Antibody Fv variants against an Archangiaceae DUF4167 protein

The starting design is an antibody Fv that sits against a mostly helical surface of its target, a DUF4167 domain-containing protein from Archangiaceae.

Target: MTSAPQDTPQQPLTDEQKAEQYAQKIREHLEAARQLAADAGQLALHHGHAEATRRYVQLGKQLEFSEKIRGHAETADMRSYRHTEG

Starting design: VH: QVQLQQSGPRLVRPSQTLSLTCAISGDSVSRRGTAWSWIRQSPSRGLEWLGRTNYIFRWLNDYAVSVKSRITVNPDTSRNQFTLQLNSVTPEDTALYYCARSGGGSGFFEWNSLAYWGQGTLVTVSS VL: QSALTQPASVSGSPGQSITISCTGTSSDDVFEFGVNWYQQHPDKAPKVLLYEVSKRASGVSSRFSGSKSGNTASLTISGLQAEDQADYHCSSVLDGYQIVFGGGTKLTVL

Co-folded model of the target and the binder:
């Protein structure tokens, strides 16, 4: 008596597709964090909490820079996968 | 396509309350990340920010120290507008009044960038 | 007697570059939470040109640039054109949460 395994084979993401997914997810998380840092900064500003405001402003700048790095990494990675250079 | 349309009386007597309305189209007064301000301009004081209302997780109001005891800025979500009330006016409150929106992006500095302005309302405070 | 001091007027000829300054009058870092620049033509509402010191608002020409050094922020207009004739205002966030404006600078294009 045999039973067929039914853990349905899914069409796995290729490495390129997975890389695109990571890049997109990182962008989404960085944007969410940047939005929260801005909100937290505005709330701190509202209460006159200058040091906290200063730190959330600094955090927001670092998140913006991190997004630039993520974008450059994605661009370089996709060029390597696709061999689009002539 | 965000547009701010101001309305309200142009003549107010001393000791009365100045009331102005800013109607919003192309955006929502309650959209998280936006701030809604009143600014006035006069030859003697130039541009002067008066106050704002904005929504994060609750409504926050901030008012300039110079008017804090007399000012209220209120959102009206059902009519998609916000209002200015300035109590106990004097002739020194004569100015061109603007409403403006800031924010609408994802960064801290956009909170204070007044990117959309109403057409302006010249209010004279006189006997 | 604004917390931010601007020259009352500046002038330049078409094609030149000009710079408008905005200086804090206190010892505090008046621009730690940013500086914005607004252009205002006669009988018009102000229009934001720059925010966060040097970021251009949507649709603003690259002829407009901004910088900051110490307690002085600068707006530079290169390739000056007749339509640049206007009033220019700086602003920052002071005293915890208040938006404050400089006194304004009238730019004349000769």
């Amino acid at each position: 008596m045999t039973s067929a395994p039914q853990d349905t084979p899914q069409q796995p993401l290729t490495d390129e597709q997975k890389a695109e997914q990571y890049a997109q997810k990182i962008r989404e998380h960085l944007e969410a964090a940047r939005q929260l840092a801005a909100d937290a900064g505005q709330l701190a500003l509202h209460h006159g909490h200058a040091e906290a405001t200063r730190r959330y402003v600094q955090l927001g700048k670092q998140l913006e820079f991190s997004e630039k790095i993520r974008g450059h990494a994605e661009t370089a990675d996709m060029r390597s996968y696709r061999h689009t250079e002539g | 396509q965000v547009q701010l349309q101001q309305s309200g009386p142009r003549l107010v007597r001393p000791s009365q309350t100045l009331s102005l309305t800013c109607a919003i189209s192309g955006d929502s007064v309650s959209r998280r990340g936006t701030a809604w301000s009143w600014i006035r301009q006069s030859p003697s004081r130039g541009l002067e920010w008066l106050g704002r209302t904005n929504y994060i997780f609750r409504w926050l109001n901030d008012y300039a120290v110079s008017v804090k005891s007399r000012i209220t800025v209120n959102p009206d979500t059902s009519r998609n507008q916000f209002t200015l009330q300035l109590n106990s006016v004097t002739p020194e409150d004569t100015a061109l009044y603007y409403c403006a929106r800031s924010g609408g992006g994802s960064g801290f500095f956009e909170w204070n960038s007044l990117a959309y302005w109403g057409q302006g309302t010249l209010v004279t405070v006189s006997s | 007697q604004s917390a931010l001091t601007q020259p009352a007027s500046v002038s330049g000829s078409p094609g030149q570059s000009i710079t408008i300054s905005c200086t804090g009058t206190s010892s505090d870092d008046v621009f730690e939470f940013g500086v914005n620049w607004y252009q205002q033509h006669p009988d018009k509402a102000p229009k934001v040109l720059l925010y966060e010191v040097s970021k251009r608002a949507s649709g603003v020409s690259s002829r407009f640039s901004g910088s900051k050094s110490g307690n002085t922020a600068s707006l530079t207009i290169s390739g000056l054109q007749a339509e640049d004739q206007a009033d220019y205002h700086c602003s920052s966030v002071l005293d915890g949460y208040q938006i404050v404006f400089g006194g304004g600078t009238k730019l004349t294009v000769l």

Binder residues carry H: (heavy chain) or L: (light chain), target residues have no prefix, and numbering is sequential along each chain. All structures and outcomes here come from computation, not measurement.

H:Phe108 in CDR-H3 and L:Phe33 in CDR-L1 share a patch formed by Leu45, Thr53 and Val57, while CDR-H2 lies along Asp39, Gln42, Leu43 and His46. Salt bridges join H:Arg32 to Asp39, L:Glu32 to Arg54 and L:Lys55 to Glu64. Each step is compared with the baseline, the best design so far.

1. Problem: H:Trp111 rests on Gln42, and L:Glu52 lies near the like-charged Glu64. What do H:W111E and L:E52R do? Solution: The pair underperforms in silico and is dropped. No reliable pose emerges, but losing the tryptophan ring and placing an acid near Asp39 may outweigh any relief of repulsion at Glu64.

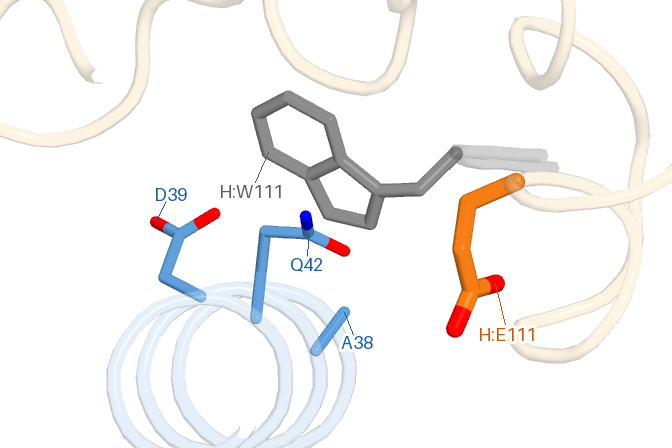
H:W111E beside Ala38, Asp39 and Gln42, with the old side chain gray, the new one orange and target residues blue. Here and below, any dashes link polar atoms that lie close in one sampled model; the text counts only contacts that most of the models share.

2. Problem: H:Phe108 covers Ala38, Gly41, Leu45, Thr53 and Val57. How does H:F108I fare? Solution: It is predicted to be tolerated, and the baseline stays. Isoleucine touches Gly60 in a shifted pose, where new contacts, including a hydrogen bond from H:Asn54 to Gln42, may offset lost light-chain packing against Leu45.

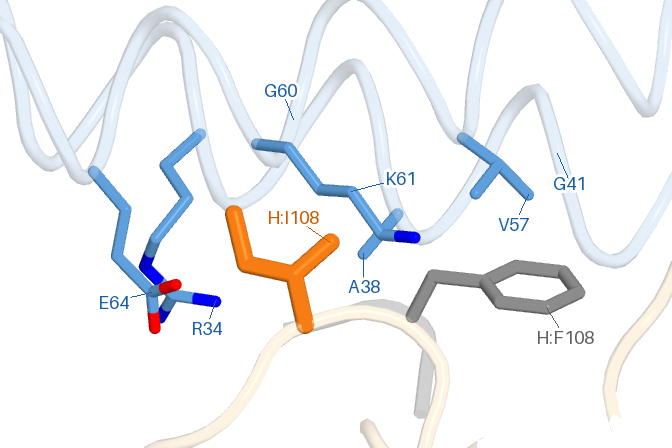
H:F108I with Ala38, Gly41, Val57 and Gly60.

3. Problem: H:Arg32 touches Gln35 and pairs with Asp39, while H:Ile56 lies against Asp39 and Gln42. What follows from H:R32K with H:I56E? Solution: Predicted affinity falls, so neither is kept. The pose is uncertain; glutamate may repel Asp39, and lysine may not reproduce arginine's geometry.

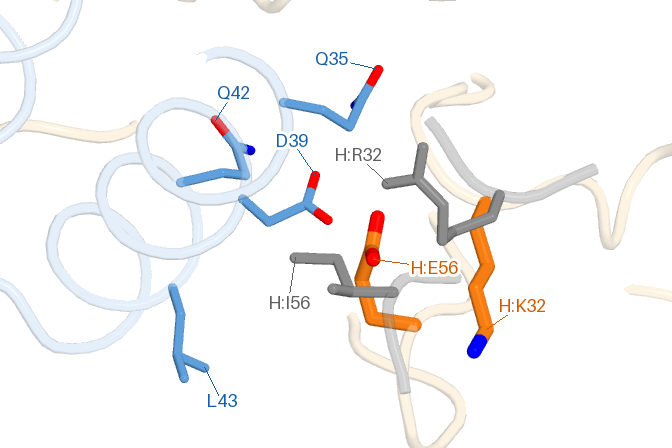
H:R32K and H:I56E laid onto the baseline pose, with Gln35, Asp39 and Gln42.

4. Problem: L:Tyr97 in CDR-L3 only grazes Leu45 and His46. What does L:Y97L change? Solution: Predicted affinity rises sharply, making this the baseline. Leucine packs against both residues and forms a backbone-to-backbone hydrogen bond with Leu45, while H:Arg52 and H:Phe108 gain hydrogen bonds to Gln42. Removing the bulky ring probably lets the loop settle closer.

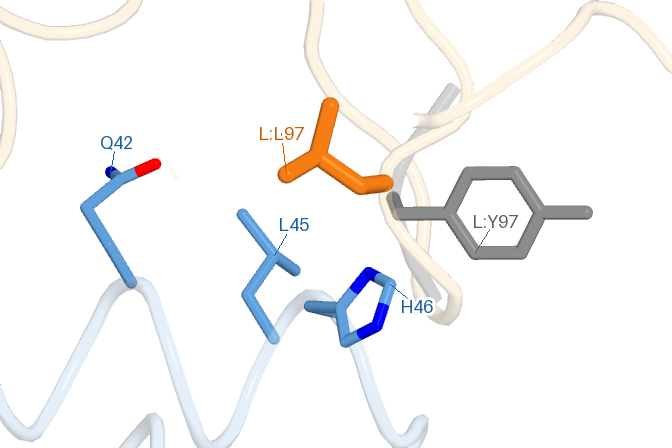
L:Y97L with Gln42, Leu45 and His46.

5. Problem: H:Phe108 now contacts Gln42 as well as its original patch, and L:Glu32 pairs with Arg54. How do H:F108Q and L:E32Q compare? Solution: The calculation strongly disfavors them, and both are discarded. Without a dependable pose, the likely explanation is the combined loss of nonpolar packing and a salt bridge.

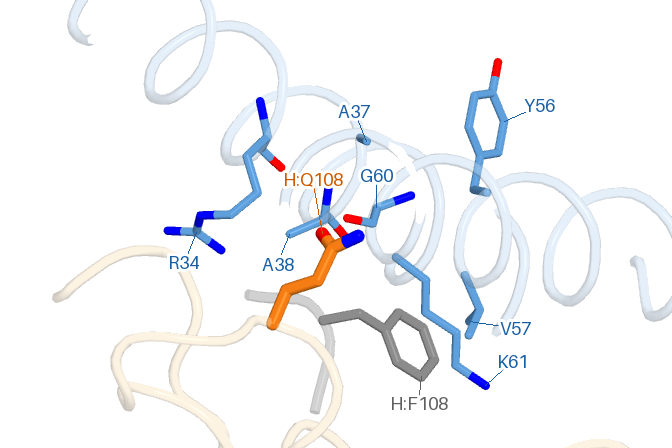
H:F108Q with Ala38, Val57 and Gly60.

6. Problem: At that same H:Phe108 patch, what does H:F108H do alone? Solution: It is predicted to impair binding, so phenylalanine stays. Histidine touches just Val57 and Gly60, and H:Ser106 loses its hydrogen bonds to Glu31 and Arg34. A smaller, more polar ring seems poorly suited to this largely nonpolar surface.

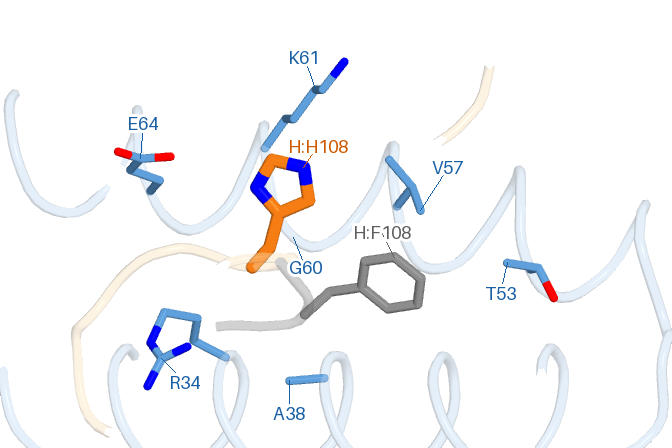
H:F108H with Arg34, Thr53, Val57 and Gly60.

7. Problem: H:Asn54 in CDR-H2 has no consistent target contact, whereas L:Leu97 engages Leu45 and His46. What comes of H:N54Y with L:L97G? Solution: The pair outperforms the baseline in silico and replaces it. Tyrosine packs against Gln42 and hydrogen-bonds to it, though H:Arg52 and H:Phe108 lose their bonds there. Glycine only brushes Leu45, and H:Asn61 gains a backbone hydrogen bond to His46. The added packing or a more flexible loop could be responsible; the two mutations are not separated.

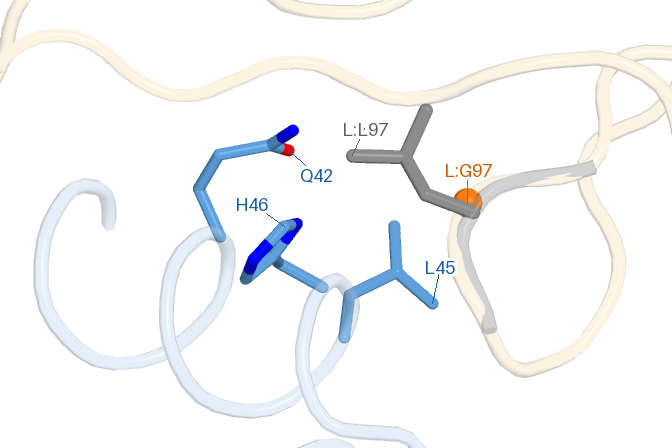
L:L97G with Gln42, Leu45 and His46.

8. Problem: H:Arg32 pairs with Asp39, and H:Trp111 covers Ala38 and Gln42. What is the effect of H:R32G with H:W111Y? Solution: Predicted affinity falls steeply, and the baseline stands. No pose is trustworthy, but glycine cannot form the salt bridge, and tyrosine may replace tryptophan's packing only partly.

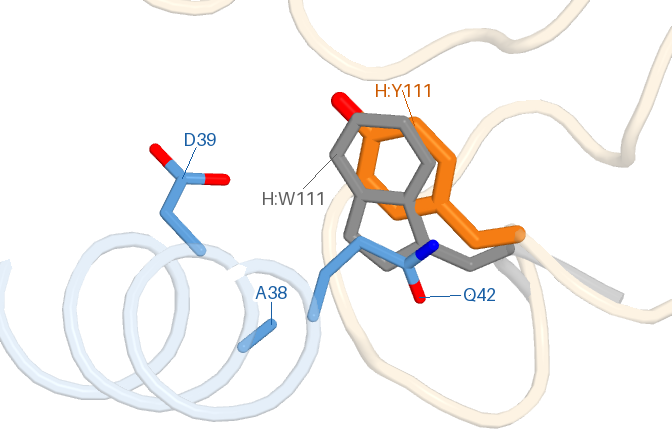
H:W111Y laid onto the baseline pose, with Ala38, Asp39 and Gln42.

9. Problem: H:Trp111 still covers Ala38 and Gln42, and L:Phe33 meets Leu45, Thr53 and Arg54. How do H:W111L and L:F33W fare? Solution: Together they are predicted to be damaging and are set aside. Leucine retains only Gln42. The new tryptophan gains Ala50 and Val57 but leaves Arg54, while L:Asp95 loses Gly48 and Ala50. Reduced heavy-chain packing or crowding by the larger ring might explain this.

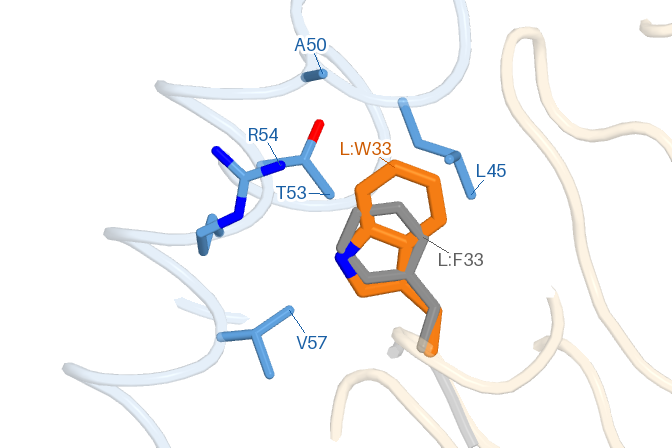
L:F33W with Leu45, Ala50, Thr53, Arg54 and Val57.

10. Problem: H:Phe57 in CDR-H2 leans on Leu43, and H:Trp111 on Ala38 and Gln42. What happens with H:F57R and H:W111R? Solution: The calculation favors the pair, which becomes the baseline. H:Arg111 packs against Ala38 and Asp39 and forms a salt bridge with the latter. H:Arg57 finds no lasting partner, but H:Leu60 picks up Leu43. The added charge pairing is a plausible cause, although neither mutation is tested alone.

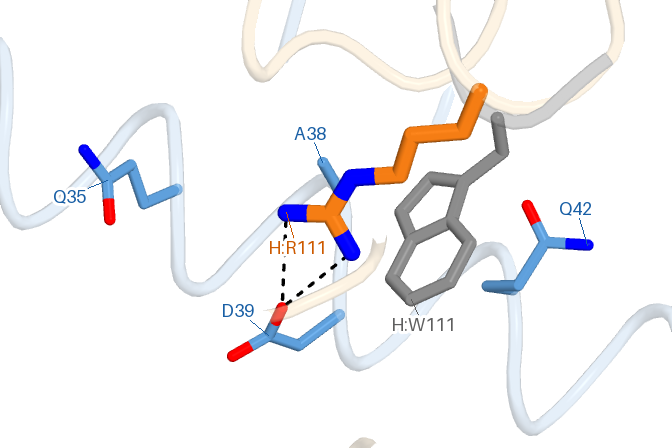
H:W111R with Gln35, Ala38, Asp39 and Gln42.

11. Problem: H:Tyr54 lies against Gln42, and L:Phe33 against Leu45, Thr53 and Arg54. What do H:Y54L and L:F33Y bring? Solution: Predicted affinity is about level, so the baseline remains. Both replacements preserve that packing, and tyrosine adds Val57, while the H:Asn61 bond to His46 disappears. Small gains and losses appear to cancel.

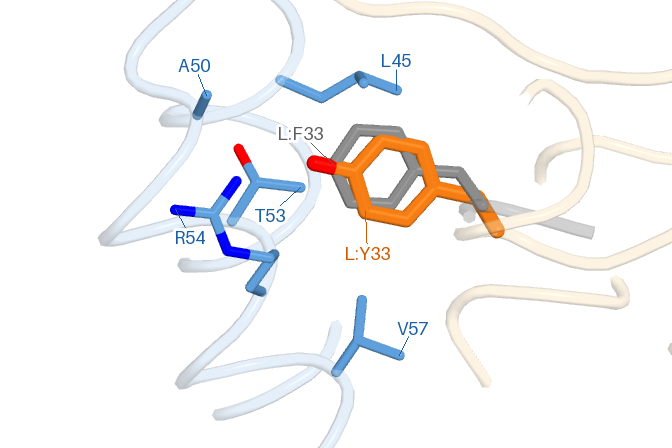
L:F33Y with Leu45, Thr53, Arg54 and Val57.

12. Problem: H:Ile56 contacts Asp39 and Gln42, and H:Asn112 in CDR-H3 hydrogen-bonds to Gln42. How does H:I56K with H:N112D compare? Solution: It underperforms badly in silico and is not retained. The model cannot place the binder reliably. Lysine may sacrifice compact packing, and aspartate may disturb hydrogen bonding around Gln42.

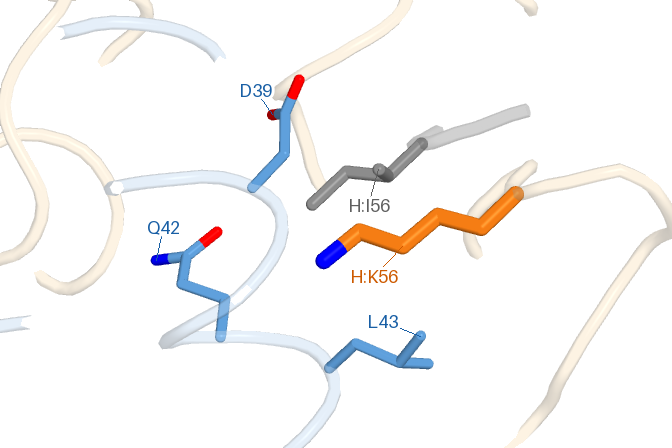
H:I56K with Asp39, Gln42 and Leu43.

13. Problem: In CDR-H2, H:Arg58 skims His47, while H:Leu60 rests on Leu43 and His46. What results from H:R58Y and H:L60Y? Solution: The calculation shows no clear preference, leaving the baseline in place. H:Tyr58 makes no stable contact and H:Tyr60 keeps both partners, suggesting room for a ring there but little benefit.

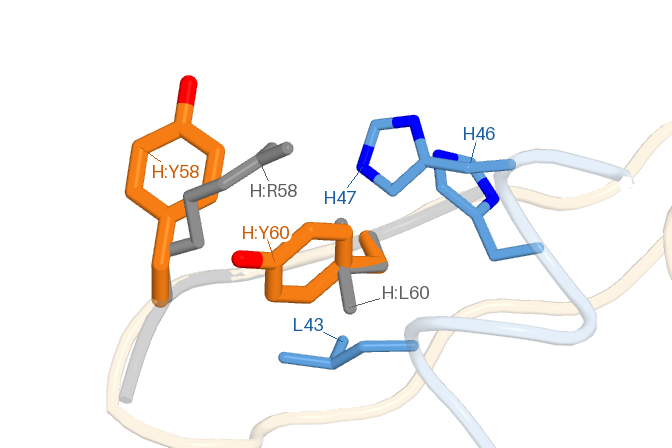
H:R58Y and H:L60Y with Leu43, His46 and His47.

14. Problem: H:Tyr54 touches Gln42, and L:Asp95 in CDR-L3 touches Gly48 and Ala50. What about H:Y54I with L:D95S? Solution: The pair is predicted to be neutral and is not carried forward. Isoleucine keeps the Gln42 packing, and serine hydrogen-bonds to the Gly48 backbone, perhaps balancing the lost bond between H:Asn61 and His46.

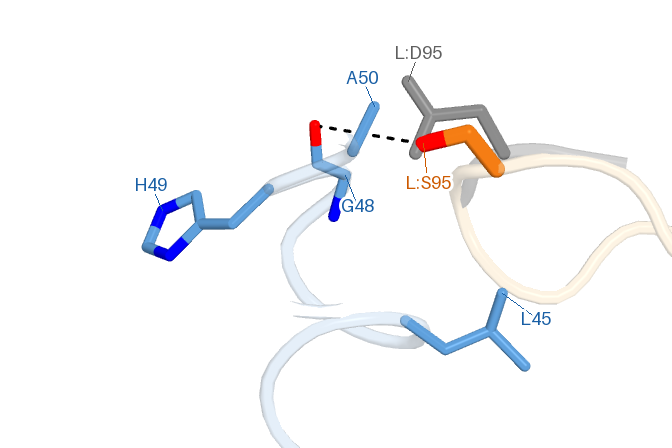
L:D95S with Gly48, His49 and Ala50.

15. Problem: H:Arg32 hydrogen-bonds to Gln35 and pairs with Asp39, while H:Ile56 packs against Asp39 and Gln42. How do H:R32L and H:I56R fare? Solution: They are predicted to impair binding severely and are dropped. Leucine has no regular target contact. H:Arg56 forms its own salt bridge with Asp39, but H:Arg111 loses packing there and H:Leu60 leaves Leu43. A relocated charge apparently cannot replace the original arrangement.

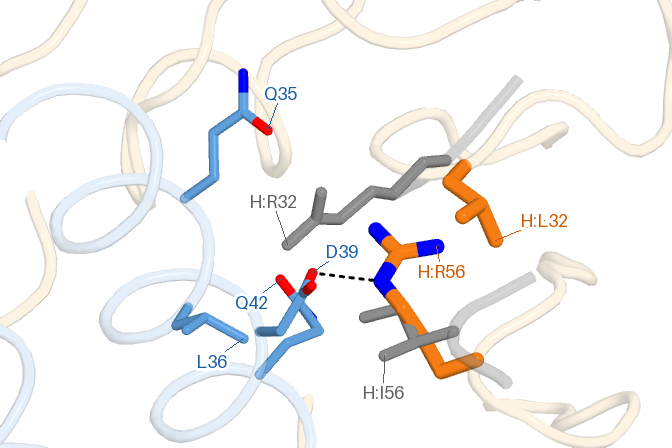
H:R32L and H:I56R with Gln35, Asp39 and Gln42.

The best design overall comes from step 10 and carries H:N54Y, H:F57R, H:W111R and L:Y97G relative to the start. It far outperforms the starting design in silico, and its interface is modelled with confidence.

Final design: VH: QVQLQQSGPRLVRPSQTLSLTCAISGDSVSRRGTAWSWIRQSPSRGLEWLGRTYYIRRWLNDYAVSVKSRITVNPDTSRNQFTLQLNSVTPEDTALYYCARSGGGSGFFERNSLAYWGQGTLVTVSS VL: QSALTQPASVSGSPGQSITISCTGTSSDDVFEFGVNWYQQHPDKAPKVLLYEVSKRASGVSSRFSGSKSGNTASLTISGLQAEDQADYHCSSVLDGGQIVFGGGTKLTVL

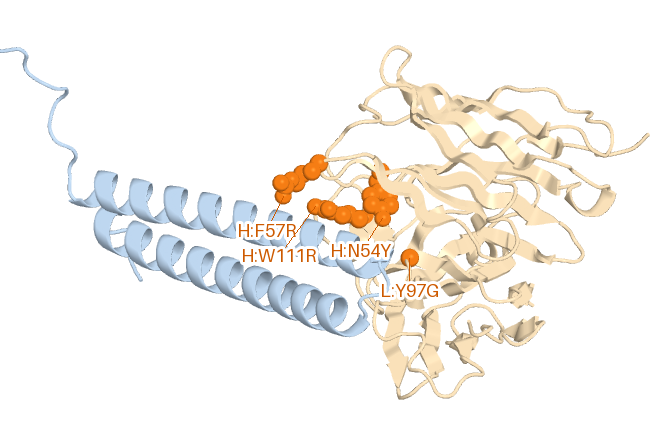
The final complex, with the target pale blue, the binder pale orange and side chains that differ from the start as orange spheres.

The predictions favor arginines at H:32 and H:111, both paired with Asp39, alongside an uncharged H:Ile56. Around Gln42, they favor a design with a hydrogen bond from H:Asn112 and packing from H:54, where tyrosine, leucine and isoleucine all appear workable.

The Leu45, Thr53 and Val57 patch suits a nonpolar H:108, phenylalanine or, with a shifted pose, isoleucine, together with phenylalanine or tyrosine at L:33. At L:97, the favored designs have leucine or glycine instead of tyrosine, which seems to let the CDR-L3 backbone reach Leu45. They also retain the salt bridges from L:Glu32 and L:Lys55, while H:58, H:60 and L:95 show some latitude.

The calculations argue against polar side chains at H:108, charges at H:56, acids at H:111 or H:112, and replacement of H:Arg32. Only the first warning has support from a single mutation; the others are inferred from pairs.